The target was a bacterial plasmid stabilization protein, possibly a single domain of it. Its binding site was mostly helical, with a little strand and loop, and mixed hydrophobic patches with acidic and basic side chains.

Target sequence: MSFEVRFTEEALDDLERLNAFKLQQAGFDLVQARASLKAIDRGIALLETSPFACRRAEGGDAFLRELVIGFGASGYVVLFEIEDAATVTVLAVRHQREDDYR

Starting nanobody (VHH): QVQLVESGGGLVQPGGSLRLSCVASGFIFSGTKPSFMGWFRQAPGKEREGLSLIRARGGIDTSYSDSVKGRFTISRDNAKNTVYLQMNSLKPEDTAVYYCVAIRFTRSDLYVYWGQGTQVTVSS

Computed backbone of the complex, before any changes:
Amino acid sequence: MSFEVRFTEEALDDLERLNAFKLQQAGFDLVQARASLKAIDRGIALLETSPFACRRAEGGDAFLRELVIGFGASGYVVLFEIEDAATVTVLAVRHQREDDYR
Amino acid sequence: QVQLVESGGGLVQPGGSLRLSCVASGFIFSGTKPSFMGWFRQAPGKEREGLSLIRARGGIDTSYSDSVKGRFTISRDNAKNTVYLQMNSLKPEDTAVYYCVAIRFTRSDLYVYWGQGTQVTVSS
């Protein structure tokens, strides 16, 4: 079973902010920044096949889930909702040490 | 088609100042708004280096390379689709072609759009 992964505008903005931070860490090296985007995308690809394997979000129902993507000391948390049998919507992305979904 | 047009380059004495402008067009109606805009430069015989980025929409986030931090300031005017680079305390080693860039992040890639470049020469 495969799911189509969709993103809200807010989730795309979150990714852009996080990716720009990574680009600055790489000293504005565009090739290295592009390579790190692939690592995040591979983490998100789990949602295409195994969204129910992800932990439930605190205070949500069984369809509101979180994906943890590890990157060294910080990593990322992806908040998403399983909409139906074929669709997942990413709602927010944050640094693992942040407790908001902006 | 996406276009970035730089202006404001020229000849300036050491210690002087210049303000570069970059007008962006072609993004608004394509649905492909840039995530960030900024400036790179290329000095004779050297590789192109990044100088500064500013978030193109939403809140204001800026970043600077160590080589220009404290001397250069990036800013934007979204109503005019324009970014600026205020360059103060210019040195001969700042002599380069300065390129405006627009960067659009997607889920898995980034796309970079370059301007034509404007020459800045710092010399007595």

All structures and binding effects here came from computation rather than measurement. Residues were numbered sequentially along each chain, not by an antibody scheme.

In the starting design, the first running best, CDR1 and CDR2 both reached target E16. CDR3 lay across the helices, pairing with target R34 and D41, while the framework covered target F28 and L30.

Step 1, F105R, replaced a CDR3 phenylalanine that rested against target N19, A20 and L37. The mutation was predicted to be tolerated, and the running best stood. The arginine lay along target L15, E16, N19 and L37 and formed a salt bridge with E16, but binder R57 lost its own bridge to that glutamate. One charge pair may simply have displaced another.

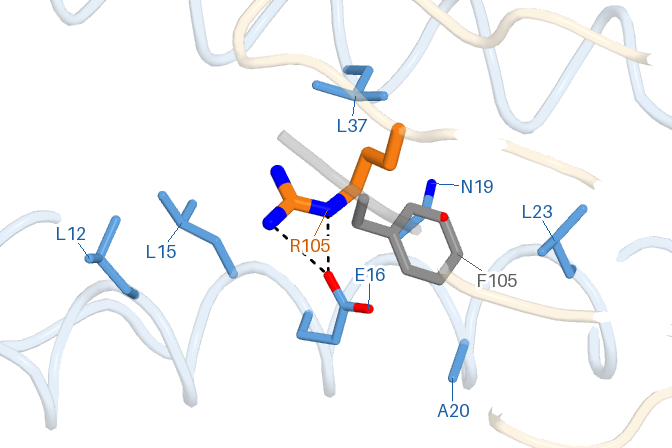
F105R near target E16, N19 and L37, with the old side chain gray, the new one orange and target residues blue. Only one of the repeated predictions is pictured each time, with dashes for its possible hydrogen bonds; some don't hold up in repeat predictions, and the text doesn't count them.

Step 2 made R57Y in CDR2, where the arginine formed a salt bridge with target E16. Predicted binding hardly changed, and the mutation was not kept. Tyrosine found no lasting contact, which suggested that the bridge had contributed little, as is common when water competes for the charges.

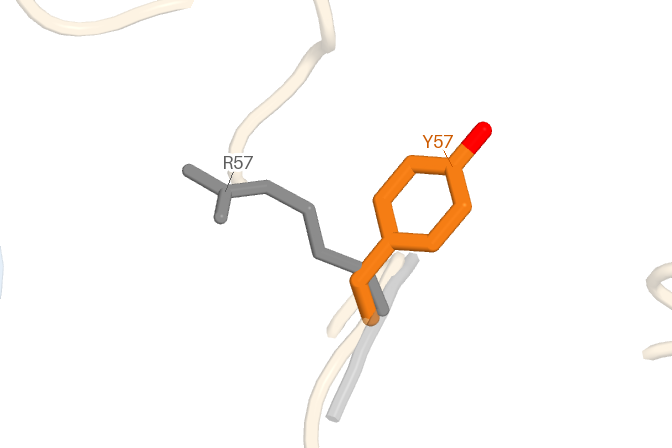
R57Y, with the old binder laid onto the new pose and no target residue near enough to draw.

Step 3 combined R55E in CDR2 with R107D in CDR3. R55 only grazed target D13, E16 and R17, whereas R107 leaned on target F7 and paired with D41. Together the charge reversals were predicted to be tolerated, and neither was carried forward. E55 sat near the like charge of target E16, D107 scarcely reached target D41, and binder P34 gained contact with E16. These contacts did not explain the tolerance.

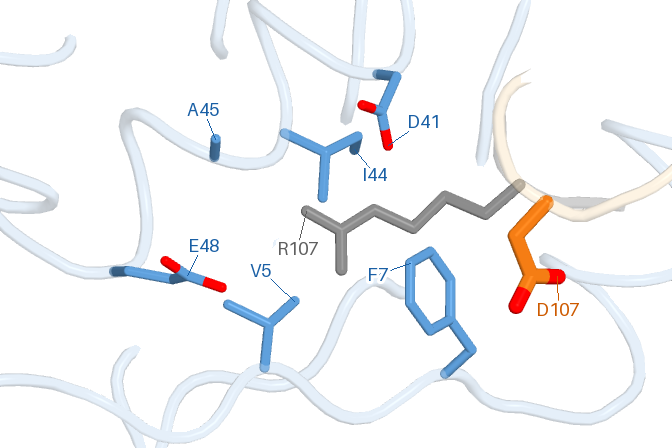
R107D beside target V5, F7 and D41.

In step 4, R57H put histidine in place of the CDR2 arginine paired with target E16. It was predicted to be neutral, so arginine stayed. Histidine only brushed E16, again implying that this design did not depend on the bridge.

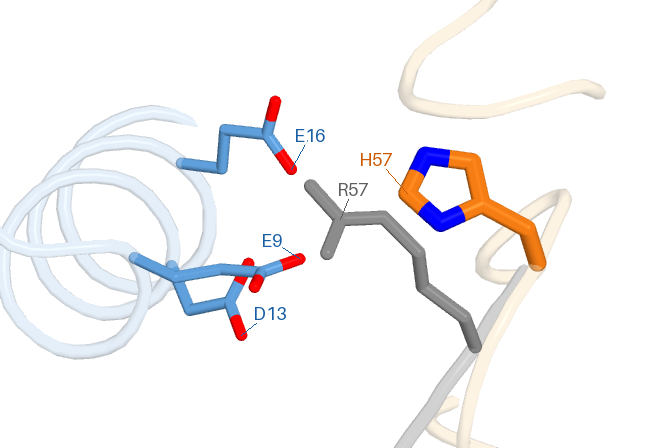
R57H with target E9, D13 and E16.

Step 5 joined R57K, at that same partner of target E16, with V112D, at a CDR3 valine touching target L30. The pair left predicted binding about where it was and was set aside. Lysine held no steady contact, while aspartate stayed against L30 and added a salt bridge to target R34. A gain and a loss may have cancelled, or both may have been small.

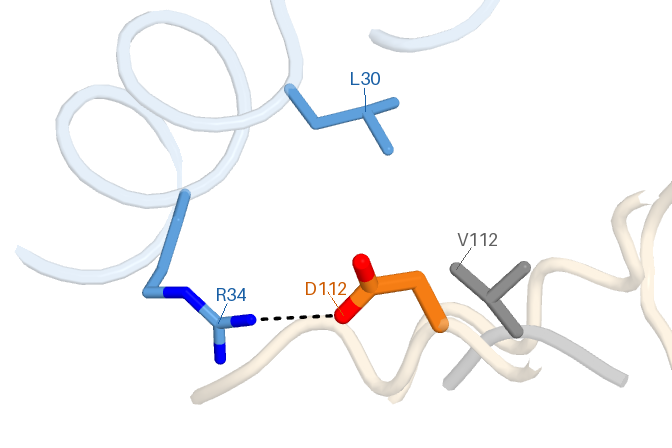
V112D with target L30 and R34.

Step 6, F105H, exchanged the CDR3 ring on target N19, A20 and L37 for a smaller, more polar one. This was predicted to be tolerated, without displacing the running best. Histidine contacted target L15, E16, N19 and L37, so the position apparently accepted polar side chains that still covered this surface.

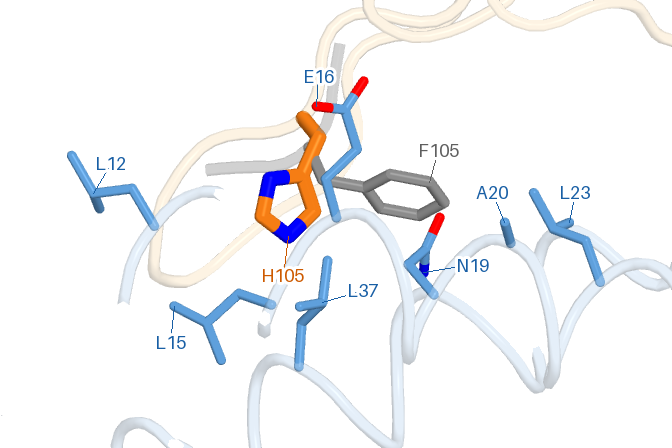
F105H among target L15, E16, N19 and L37.

Step 7 was L110N. This CDR3 leucine nestled against target A33, R34 and L37 and made a backbone hydrogen bond with R34. The mutation was predicted to be damaging and was dropped. Asparagine still touched R34 but lost the hydrogen bond and the other contacts, although binder F36 newly reached target N19. An amide probably suited this hydrophobic patch poorly, leaving the loop less well seated.

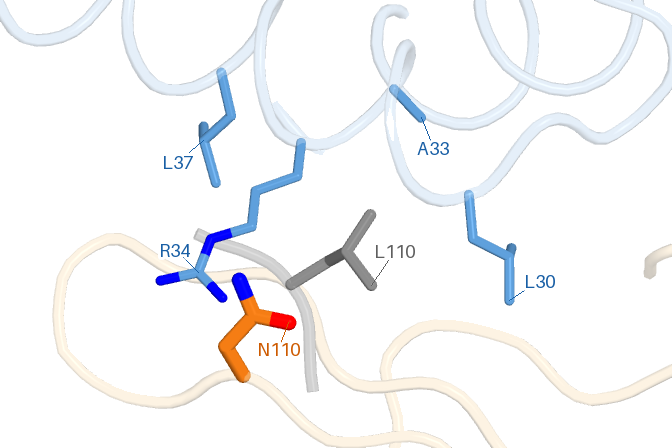
L110N facing target A33, R34 and L37.

Step 8, S108Y, enlarged a CDR3 serine lying against target D41. No real change in binding was predicted, and serine remained. Tyrosine merely touched the same aspartate, suggesting room for a ring but no reward for bulk alone.

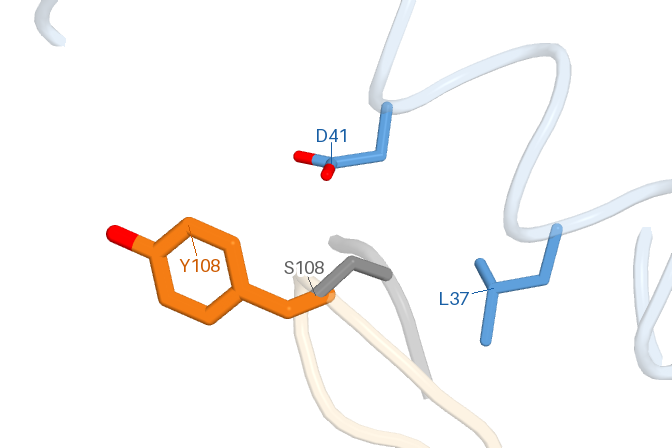
S108Y next to target L37 and D41.

Step 9, S108H, put a different ring in place of that serine on target D41. It was predicted to strengthen binding greatly and became the running best. H108 kept the contact, hydrogen-bonded to D41 and made a backbone hydrogen bond with target K38. Elsewhere, binder S63 gained target F28, while binder D109 and L110 lost their packing against target R34 and L37, respectively. Since tyrosine had brought no benefit, well-placed hydrogen bonds were the likelier cause than size.

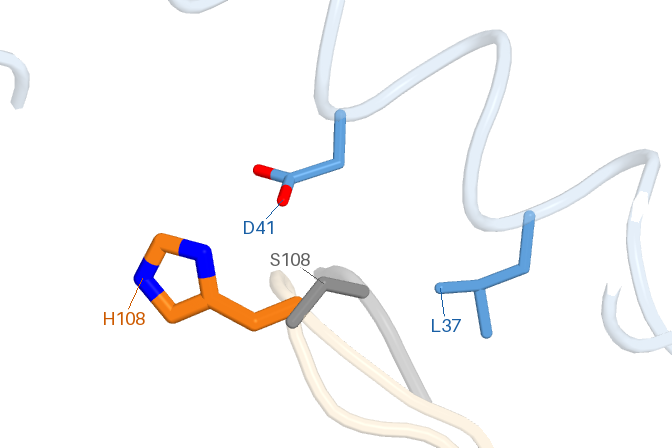
S108H next to target L37 and D41.

Step 10, F105G, removed the CDR3 side chain covering target N19, A20 and L37. Binding was predicted to weaken, so phenylalanine was retained. Glycine made no stable contact, binder R107 lost its bridge to target D41, and binder F40 replaced S63 against target F28. An empty space and a more flexible loop could both have contributed.

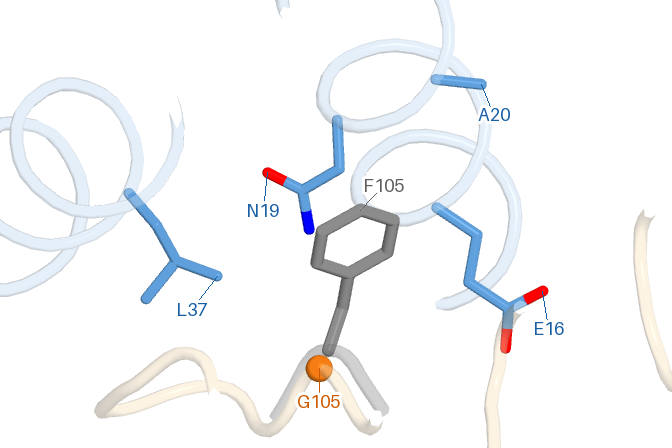
F105G with target N19, A20 and L37.

In step 11, L53E changed a CDR2 leucine that touched target L23 and F28. This was predicted to be damaging and was discarded. Glutamate kept F28 and hydrogen-bonded to target Q24, but left L23. Binder S35 also lost its hydrogen bond to target E16, and binder S63 parted from F28. The new bond probably could not repay the cost of placing a charge among hydrophobic groups.

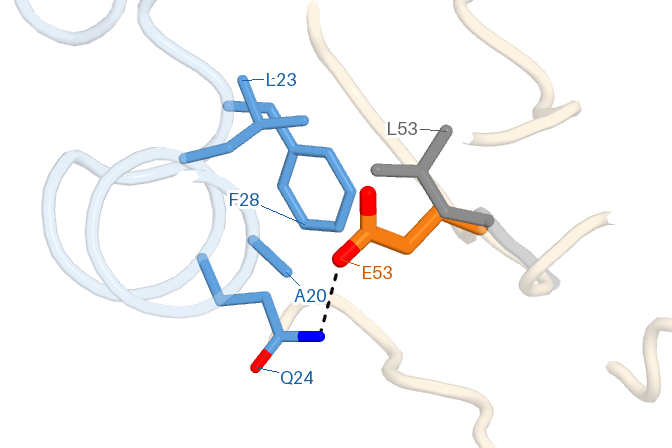
L53E near target L23, Q24 and F28.

Step 12, D109E, lengthened a CDR3 aspartate that now bridged to target R34 and K38 and rested against the latter. The mutation was predicted to be advantageous and joined H108 in the running best. Glutamate kept both salt bridges without the packing on K38, and binder I103 gained contact with target L30. The extra methylene may have let the charges meet with less strain on the loop.

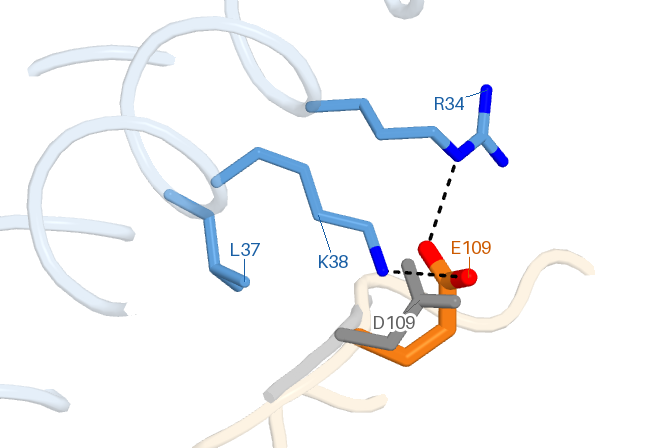
D109E with target R34, L37 and K38.

Step 13 paired F36N in CDR1 with F105T in CDR3. F36 had touched target A20 and Q24, and F105 target N19, A20 and L37. The combination was predicted to strengthen binding, and both mutations were carried forward. N36 lay against target E16 and hydrogen-bonded to it in place of binder S35, while T105 fitted against target L15, E16 and L37. Binder L53 shifted from target L23 and F28 to A20, and binder R55 settled onto target R17 and A20. Smaller side chains seemed to let the interface repack, though this step alone could not apportion the credit.

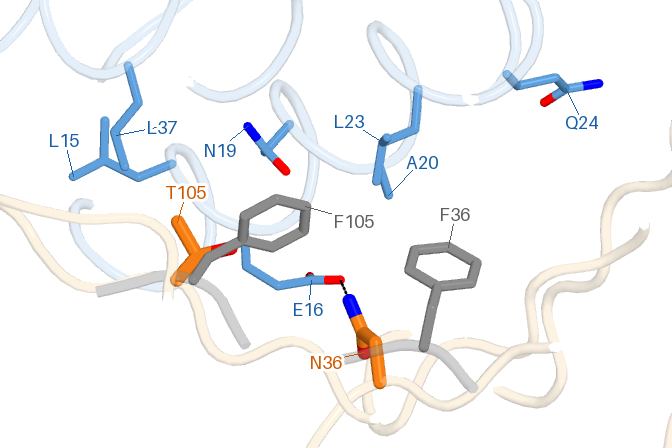
F36N and F105T with target L15, E16, A20 and L37.

Step 14, N36F, reverted only the CDR1 asparagine bonded to target E16. The reversion was predicted to be damaging, and N36 stayed. Phenylalanine returned to target A20, which binder L53 and R55 gave up, and binder T105 lost target L15. Binder S35 regained target E16, and L53 regained target L23. Asparagine therefore mattered alongside T105, perhaps by both bonding to E16 and leaving room for CDR2.

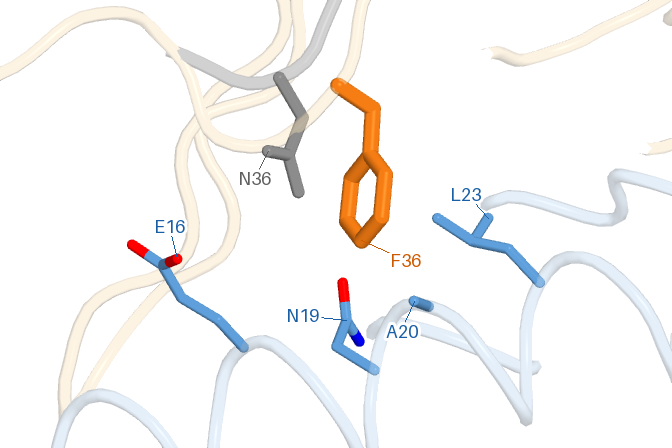
N36F beside target E16, N19 and A20.

Step 15, T105F, reverted only the CDR3 threonine on target L15, E16 and L37. Weaker binding was predicted, and threonine was kept. The ring went back to target N19, A20 and L37, while binder N36 and L110 lost packing against target E16 and N19, respectively. Threonine thus contributed too. Arginine and histidine had earlier reached L15 and E16 without benefit, so its advantage probably lay in a compact fit alongside N36.

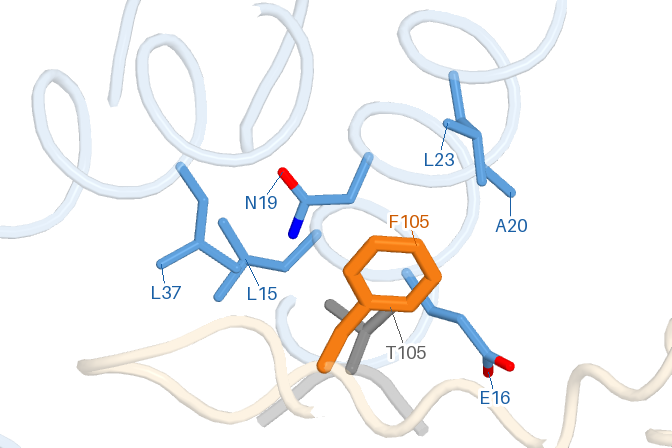
T105F among target L15, N19, A20 and L37.

Step 16 combined I103L and T105S in CDR3. I103 only skimmed target L23 and L30 at this stage, while T105 sat against target L15, E16 and L37. The pair was predicted to weaken binding and was not adopted. Leucine remained as marginal as isoleucine, and serine merely grazed target E16 and N19. Losing threonine's methyl group was the more plausible cause, although neither mutation was tested alone.

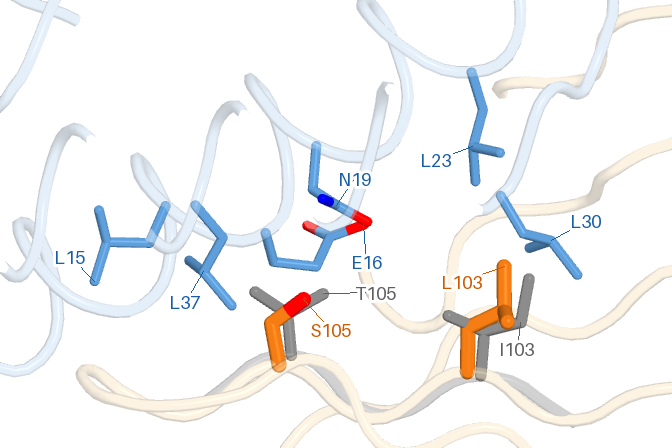
I103L and T105S with target L15, E16, L23, L30 and L37.

The best design overall came from step 13 and carried F36N, F105T, S108H and D109E. It was predicted to bind far more strongly than the start, and its interface was modelled with confidence.

Final sequence: QVQLVESGGGLVQPGGSLRLSCVASGFIFSGTKPSNMGWFRQAPGKEREGLSLIRARGGIDTSYSDSVKGRFTISRDNAKNTVYLQMNSLKPEDTAVYYCVAIRTTRHELYVYWGQGTQVTVSS

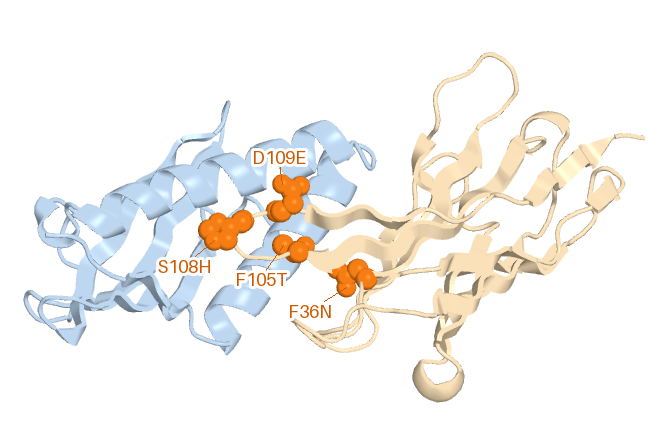
The whole final complex, with the target pale blue, the binder pale orange and side chains that differ from the start as orange spheres.

Taken together, the predictions favored a CDR3 closely matched to the target helix bearing R34, K38 and D41. That meant a hydrogen-bonding histidine at binder position 108, a glutamate at 109 reaching both basic residues, and a hydrophobic leucine at 110 against target A33 and R34. Around target E16, they favored asparagine at binder position 36 together with a small, branched threonine at 105. Framework F40 and W114 covered target L30, but were never varied.

Binder position 57 appeared permissive, as did 55, 107 and 112 in paired mutations, although all were tested only in the starting design. The predictions argued against an acid at binder position 53, an amide at 110, glycine and probably serine at 105, and restoring either phenylalanine once N36 and T105 were in place.